The target is the cell wall synthesis protein Wag31 from Gordonia, or possibly one domain of it.

Target sequence: MSDTKSVALPHMLTPENIRLVRLQPTRPFEKGYREADVDQFLRLVEDDFRELQRRVDGGTAAVKSSSESAETRRLERTLLPEEIRDAAFSKPPFGSRGYHEDEVDQFLDEVEATVRILRGLLSKYEAL

Starting binder: RERLERQLRELEELYAYYRRLVEELRRRGIDSEEDYALLKRYFLRLAAAEVRMERVIGAMSGSYIPRSERRRRREAEEAGGGAAA

A model of the two together, with the target as the first chain:
């Protein structure tokens, strides 16, 4: 057993993980999620992850200096974990491919977990 | 269950250390890169433990059902409902 770093934070995703995720496409006429809807949602997720990561990288100094600022309001406009949990996607257009529902659902569960962790970290910075 | 008890013990230990760390840093201030790194690493561990505990509690109470499991349950109902129709 030589890979101890990969176990430390098993559910932490990066903005690059969102941008580069490979979701398996369905065959035409199979059940799936509409690619356009999923892709659009993941772009919003990637933007939010970059904002959350930027704030995490800024540490407690950035949080303290901006506690009543526009930066606090930008965080409030990022997706809530519940919005990720409850995101709904249309079926693919007739005859078009979609993404496999298992692939999308499992990935979004990891996205939700990461958002909860990052927001929890920022909340702890603010409590100092 | 045993998983919940383990998560609670882990969280209690982390909170005890958290309180001492915060009190110390408030007294002397955060003034080194080592302080920031320690704080970030520790807060990340705490936040991750909290998320895991919330999911365990939610799973036991029925308030947390992962997206994949919600869909799996719907598929099982459709298969059974289709046979009944």
């Amino acid at each position: 057993m030589s890979d101890t770093k990969s176990v430390a934070l098993p559910h932490m995703l990066t903005p690059e993980n969102i941008r580069l995720v490979r979701l398996q496409p369905t065959r035409p006429f199979e059940k799936g999620y509409r690619e356009a809807d999923v892709d659009q949602f993941l772009r919003l997720v990637e933007d939010d992850f970059r904002e959350l990561q930027r704030r995490v990288d800024g540490g407690t100094a950035a949080v303290k200096s901006s506690s009543e600022s526009a930066e606090t309001r930008r965080l409030e406009r990022t997706l809530l974990p519940e919005e990720i949990r409850d995101a709904a996607f249309s079926k693919p257009p007739f005859g078009s491919r979609g993404y496999h529902e298992d692939e999308v659902d499992q990935f979004l569960d990891e996205v939700e977990a990461t958002v909860r962790i990052l927001r929890g970290l920022l909340s702890k910075y603010e409590a100092l | 269950r045993e998983r919940l008890e383990r998560q609670l013990r882990e969280l209690e230990e982390l909170y005890a250390y958290y309180r001492r760390l915060v009190e110390e840093l408030r007294r002397r201030g955060i003034d080194s890169e080592e302080d920031y790194a320690l704080l970030k690493r520790y807060f990340l561990r705490l936040a991750a433990a909290e998320v895991r505990m919330e999911r365990v509690i939610g799973a036991m109470s029925g308030s947390y059902i992962p997206r994949s499991e919600r869909r799996r349950r719907r598929e099982a109902e459709e298969a059974g409902g289709g046979a009944a129709a």

Every structure and every gain or loss in binding described here is a computed estimate, with nothing measured.

The first variant changes binder Glu50 to Asp and Arg71 to Lys, and predicted affinity decreases. In the parent, Glu50 forms a salt bridge with target Lys124, and Arg71 pairs with target Glu101, Asp102 and Asp105. The variant cannot be placed reliably on the target. Both mutations preserve charge, so reach and geometry may matter too.

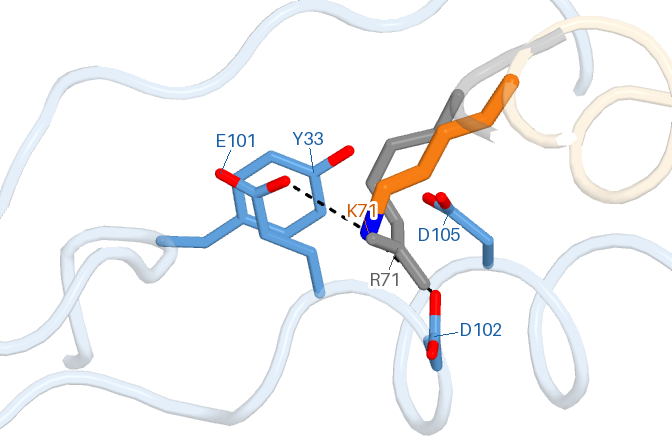
Arg71 to Lys near target Glu101, Asp102 and Asp105, with the old side chain gray, the new one orange and target residues blue. The close-ups each come from a single predicted structure, whose polar contacts are dashed; the discussion ignores those that don't recur across predictions.

With Phe43 to Ile and Arg71 to Tyr, the modelled interaction gets weaker. Phe43, on the binder's second helix, lies against target Leu121, Lys124, Tyr125 and Leu128, and the smaller Ile no longer reaches Leu128. Tyr71 still touches target Glu101 but has no charge for salt bridges. The parent stays.

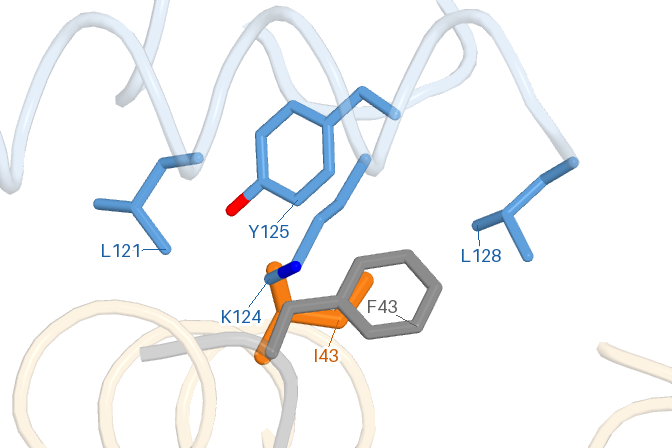
Phe43 to Ile beside target Leu121, Lys124, Tyr125 and Leu128.

Arg55 to Val, Pro66 to Leu and Arg70 to Ala together send computed binding sharply down. Arg55 normally pairs with target Glu112 and hydrogen-bonds to the Asp109 backbone, Arg70 bonds to the backbone of target Arg85, and the loop residue Pro66 only grazes Asp109. No dependable pose emerges, and neither Val nor Ala could supply those polar side-chain bonds.

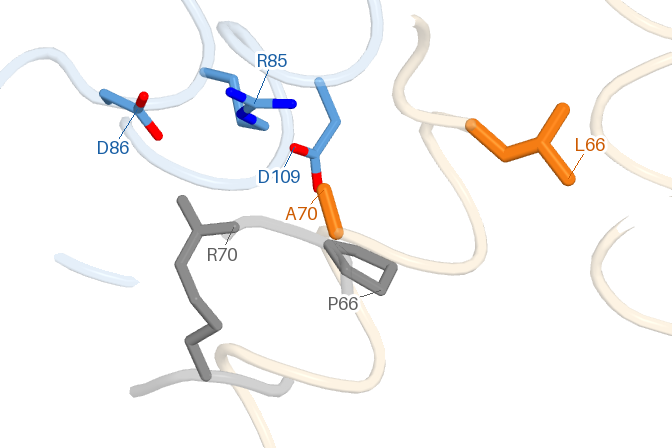
Arg70 to Ala and Pro66 to Leu, overlaid on the parent pose near target Arg85 and Asp109.

A variant with Tyr18 to Phe, Leu44 to Asn and Ala48 to Leu is predicted to bind much worse. Its placement is uncertain. In the parent, Ala48 rests on target Ile117, Leu44 skirts a hydrophobic patch including target Met12 and Leu121, and Tyr18 brushes target Lys124. Polar Asn may suit that patch poorly, or Leu may crowd Ile117.

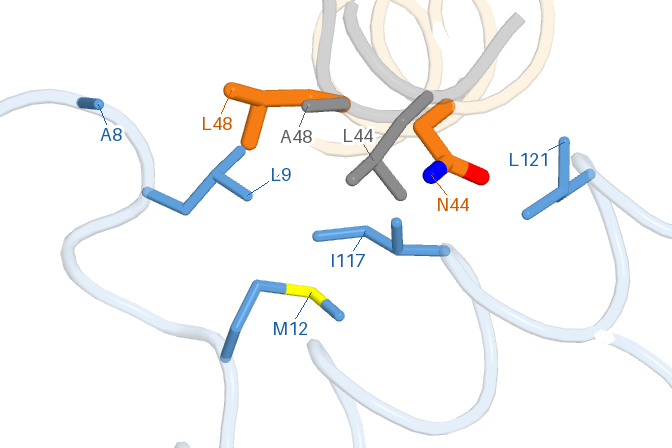
Leu44 to Asn and Ala48 to Leu, overlaid on the parent pose near target Met12, Ile117 and Leu121.

Next come Tyr18 to Trp and Ala47 to Asn, and predicted affinity decreases steeply. Ala47 sits against target Ile117 and Gly120, where a larger polar group probably fits badly. With no trustworthy pose, an effect of the bulkier Trp on the binder's first helix cannot be excluded.

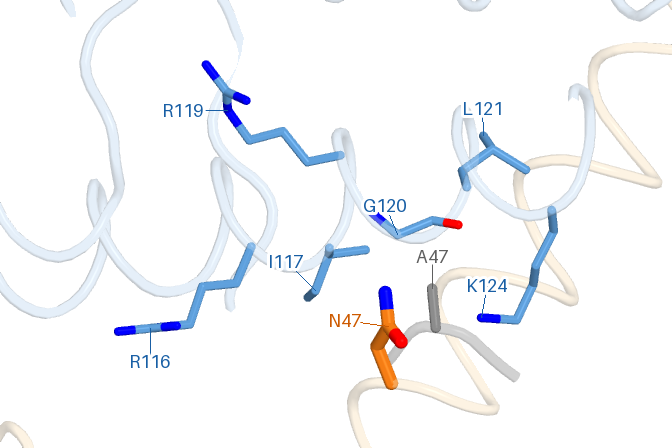
Ala47 to Asn, overlaid on the parent pose near target Ile117 and Gly120.

Changing Arg26 to Phe and Glu69 to Lys makes the modelled interaction much stronger. Arg26 hydrogen-bonded to the backbone of target Ala127, whereas Phe26 packs against target Leu128, a contact that binder Val22 and Leu39 give up. Binder Arg52 also gains a salt bridge to target Glu110. Position 69 has no lasting contact either way, although Lys may suit the acidic target surface near the binder's third helix. The two effects cannot be separated. This variant becomes the parent.

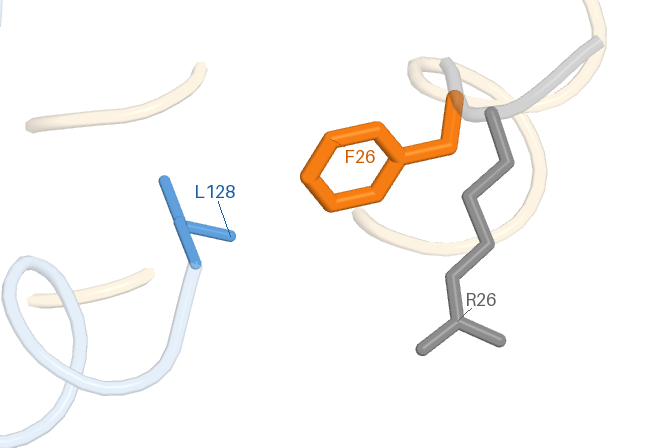
Arg26 to Phe beside target Leu128, with the old binder overlaid on the new pose.

Computed binding goes down with Arg67 to Asn and Arg70 to Lys. Arg67, on the third helix, hydrogen-bonds to the backbones of target Ile84, Arg85 and Ala87 and forms a salt bridge with Asp105. The shorter, neutral Asn loses these, though it still touches Asp105 and keeps the main-chain bond to target Asp109. Lys70 lets go of target Arg85.

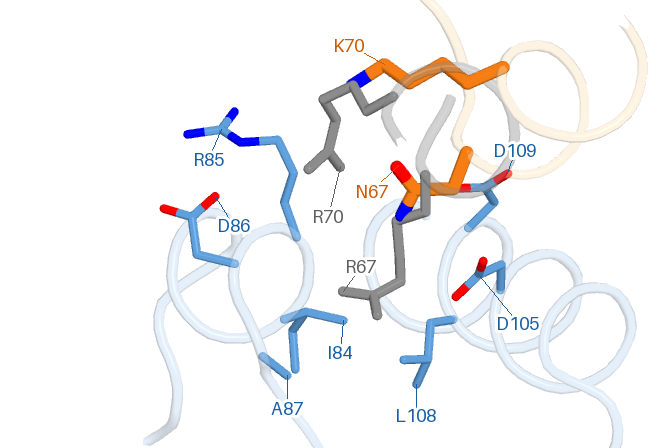
Arg67 to Asn and Arg70 to Lys near target Ile84, Arg85, Ala87 and Asp105.

The variant carrying Tyr36 to Phe and Arg72 to Asp is predicted to bind worse. Tyr36 leans on target Thr60 and Lys64, and Arg72 pairs with target Asp102. Neither replacement holds a steady contact, and Asp72 plausibly repels the acidic surface.

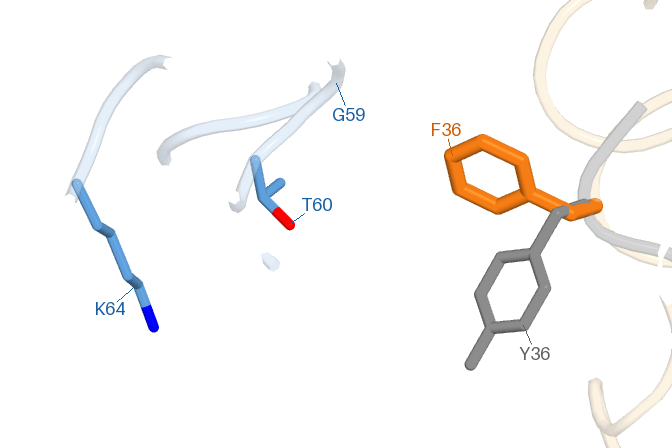
Tyr36 to Phe near target Thr60 and Lys64.

Val51 to Asp with Arg71 to Asn produces a large decrease in predicted affinity. Val51 packs against target Ala113, Arg116 and Ile117. Asp gains a salt bridge to Arg116 but loses Ala113 and puts a charge beside hydrophobic Ile117. Asn71 trades the arginine's salt bridges for a hydrogen bond to target Asp105. The new bonds apparently fail to compensate.

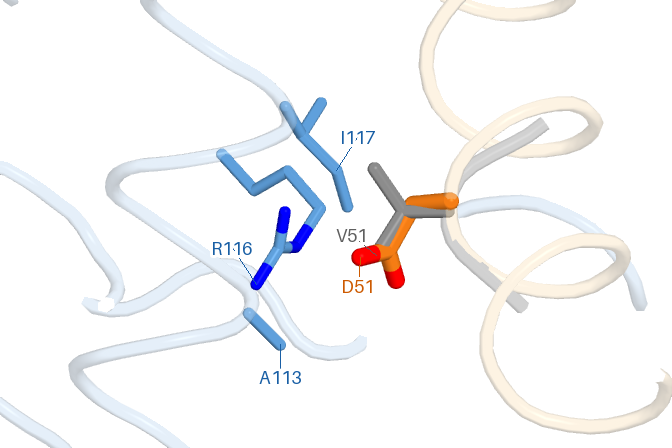
Val51 to Asp beside target Ala113, Arg116 and Ile117.

After Phe26 to Asp, Glu50 to Leu and Arg67 to Ser, the modelled interaction is far weaker. No reliable complex is found. The mutations remove the ring against target Leu128, the charge facing target Lys124 and the arginine reaching target Asp105, and any of these losses could contribute.

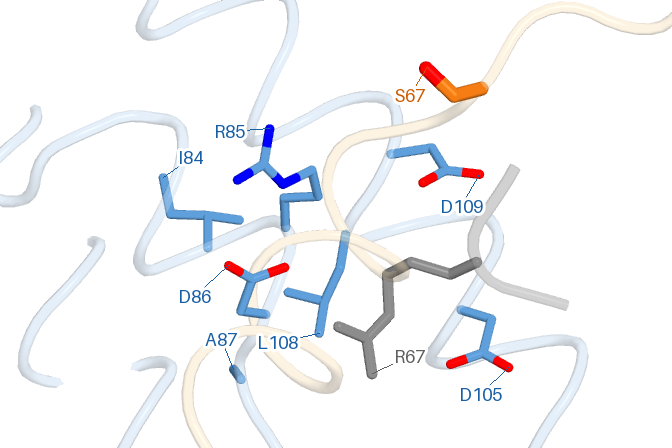
Arg67 to Ser, overlaid on the parent pose near target Arg85, Ala87 and Asp105.

Ala47 to Met and Arg55 to Ser bring computed binding down substantially. The pose is again unresolved. Ala47 nestles against target Ile117, Gly120 and Leu121, so Met, like Asn earlier, may be too large. Ser55, like Val, cannot form a salt bridge with target Glu112.

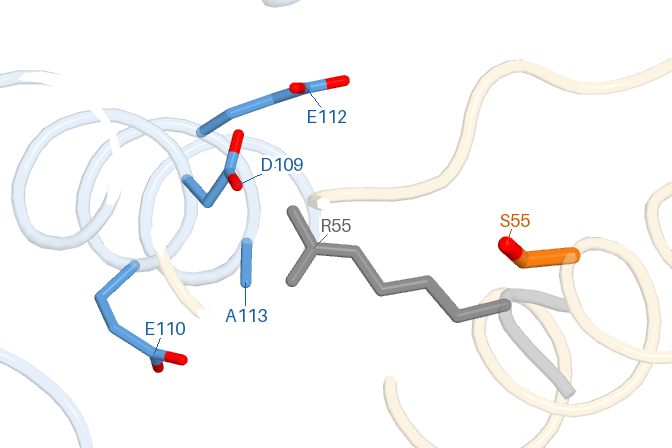
Arg55 to Ser, overlaid on the parent pose near target Asp109 and Glu112.

With Arg6 to Glu and Arg70 to Pro, the binder is predicted to bind far worse. Arg6 has no persistent target contact, while Arg70 holds the backbone of target Arg85. Proline removes that side chain and may distort the third helix, though no convincing pose is available to check this.

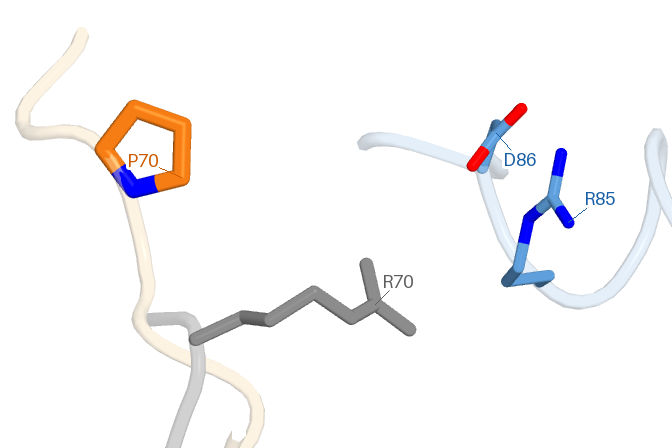
Arg70 to Pro, overlaid on the parent pose near target Arg85 and Asp86.

Predicted affinity decreases greatly for Tyr36 to Glu, Glu50 to Trp and Glu75 to Asp. The variant has no well-defined placement. It removes the ring touching target Thr60 and Lys64, replaces the charged partner of target Lys124 with a bulky neutral group, and shortens the side chain that pairs with target Lys31.

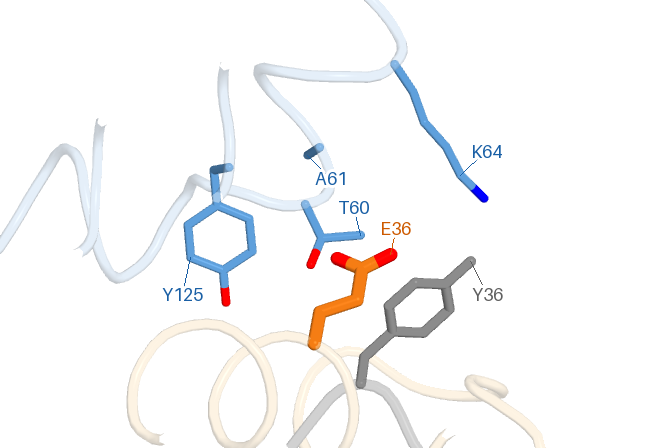
Tyr36 to Glu, overlaid on the parent pose near target Thr60 and Lys64.

Combining Glu50 to Tyr, Ser68 to Lys and Arg71 to Tyr leaves the modelled interaction much weaker. Ser68 sits against target Asp105, and the tyrosines replace the salt-bridge partners of target Lys124 and the acidic cluster around Asp102. As in every variant so far that alters Glu50, the binding mode is uncertain.

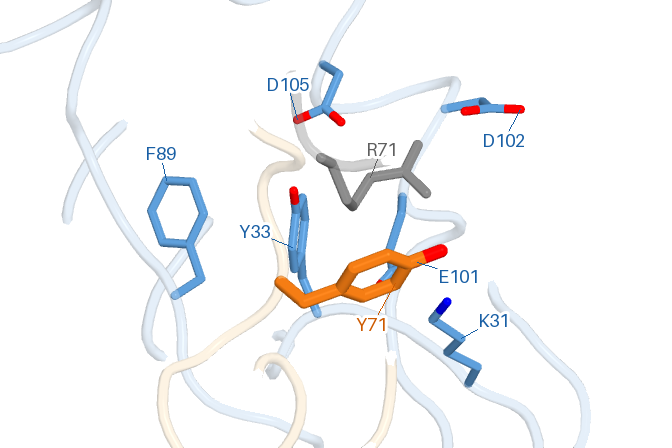
Arg71 to Tyr, overlaid on the parent pose near target Glu101, Asp102 and Asp105.

For Arg1 to Val, Ala48 to Thr and Ser68 to Ala, computed binding goes up. Val1 brushes target Thr4 and Lys5, where Arg made no steady contact, and binder Arg3 and Leu4 now settle against target Ser6. Thr48 keeps target Ile117 but loses Pro10, while Ala68 touches target Asp105 more lightly than Ser did. The added packing on the target's N-terminal segment may explain the gain, but no single mutation can be credited. All three carry forward into the new parent.

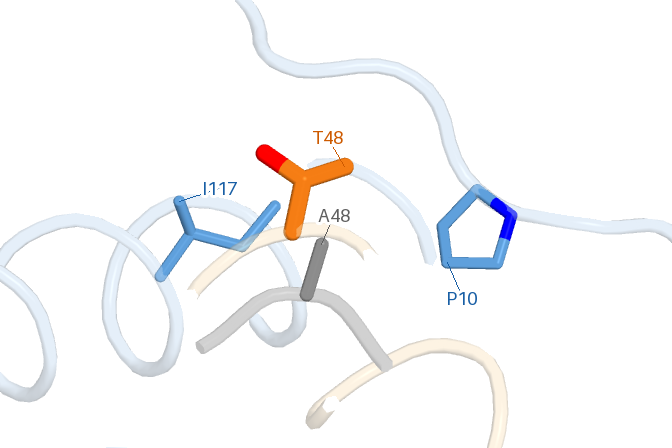
Ala48 to Thr near target Pro10 and Ile117.

Phe43 to Tyr and Arg67 to Asn give a variant predicted to bind considerably worse. Tyr43 loses target Leu121, perhaps because its hydroxyl shifts the ring. Asn67 retains only the main-chain bond to target Asp109, and nearby binder Arg71 loses its salt bridge with target Glu101.

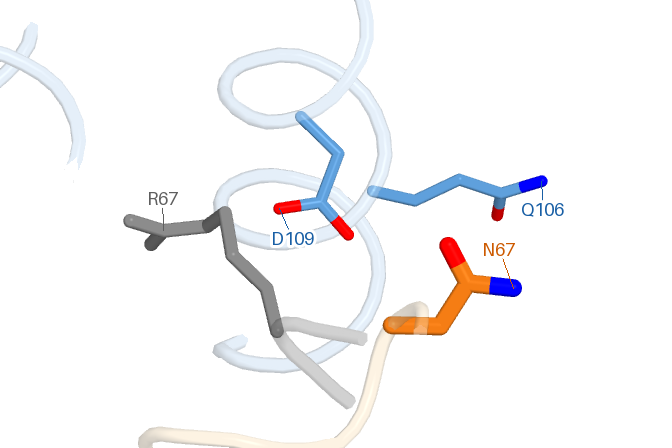
Arg67 to Asn near target Gln106 and Asp109, with the old binder overlaid on the new pose.

Arg52 to Lys and Arg67 to Ala decrease predicted affinity markedly. Lys52 still lies against target Leu9 and Pro10 but drops the hydrogen bond to the Pro10 backbone. Ala67 touches target Asp105 without a salt bridge and cannot reach the backbone around target Arg85. Binder Arg55 also loses its pairing with target Glu112.

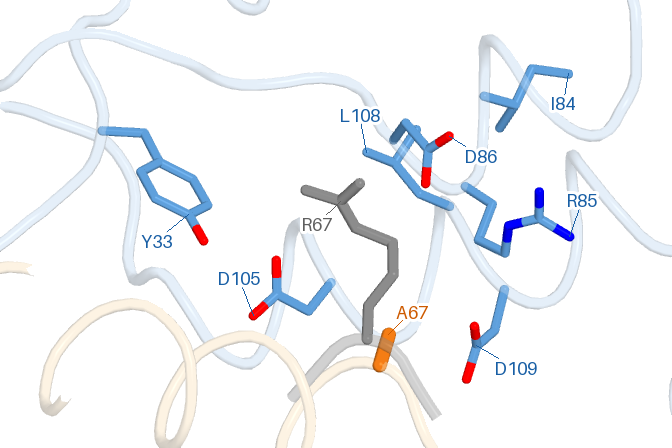
Arg67 to Ala near target Ile84, Arg85 and Asp105.

With Phe26 to Ala and Leu39 to Ala, the modelled interaction gets weaker. Phe26 packs against target Leu128 and Leu39 grazes it, but neither alanine maintains contact, which supports a role for hydrophobic bulk here. Binder Arg3 and Leu4 also release target Ser6. The parent stays.

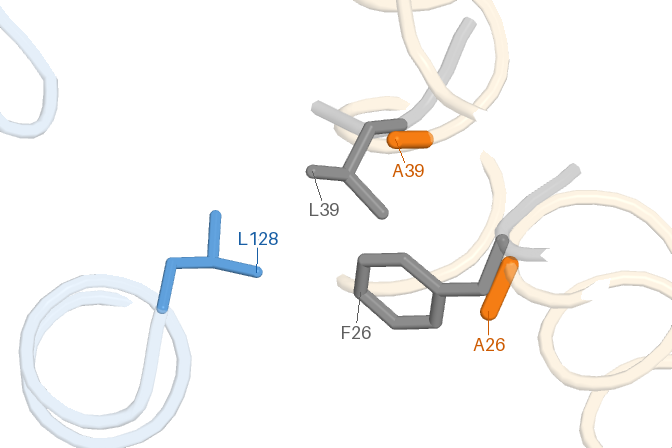
Phe26 to Ala and Leu39 to Ala near target Leu128.

The best design overall carries Arg1 to Val, Arg26 to Phe, Ala48 to Thr, Ser68 to Ala and Glu69 to Lys. It has a confidently modelled interface and is predicted to bind far better than the start.

Final binder: VERLERQLRELEELYAYYRRLVEELFRRGIDSEEDYALLKRYFLRLATAEVRMERVIGAMSGSYIPRAKRRRRREAEEAGGGAAA

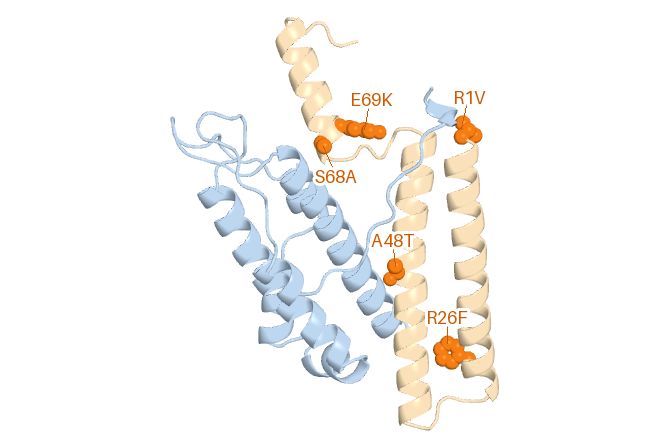
The final complex, with the target pale blue, the binder pale orange and side chains that differ from the start as orange spheres.

Because mutations always came in groups, preferences at single positions are inferences. Along the target helix from Ala113 to Tyr125 and the adjoining Leu128, the predictions favor close hydrophobic packing: Phe at binder positions 26 and 43, Leu at 44, Val at 51, and small residues such as Ala at 47 and Thr at 48. Charged partners flank this strip, with binder Glu50 meeting target Lys124 and binder Arg55 meeting target Glu112.

At the acidic patch of target Glu101, Asp102 and Asp105, the predictions favor arginine at binder positions 67, 71 and 72, with Arg67 and Arg70 also bonding to the target backbone around Arg85. Binder Leu4 and Arg52 add contacts along the target's N-terminal segment. The changes to avoid, by these estimates, are bulk at 47, charge in the hydrophobic strip, and replacement of Glu50 or the interface arginines, even by residues of the same charge.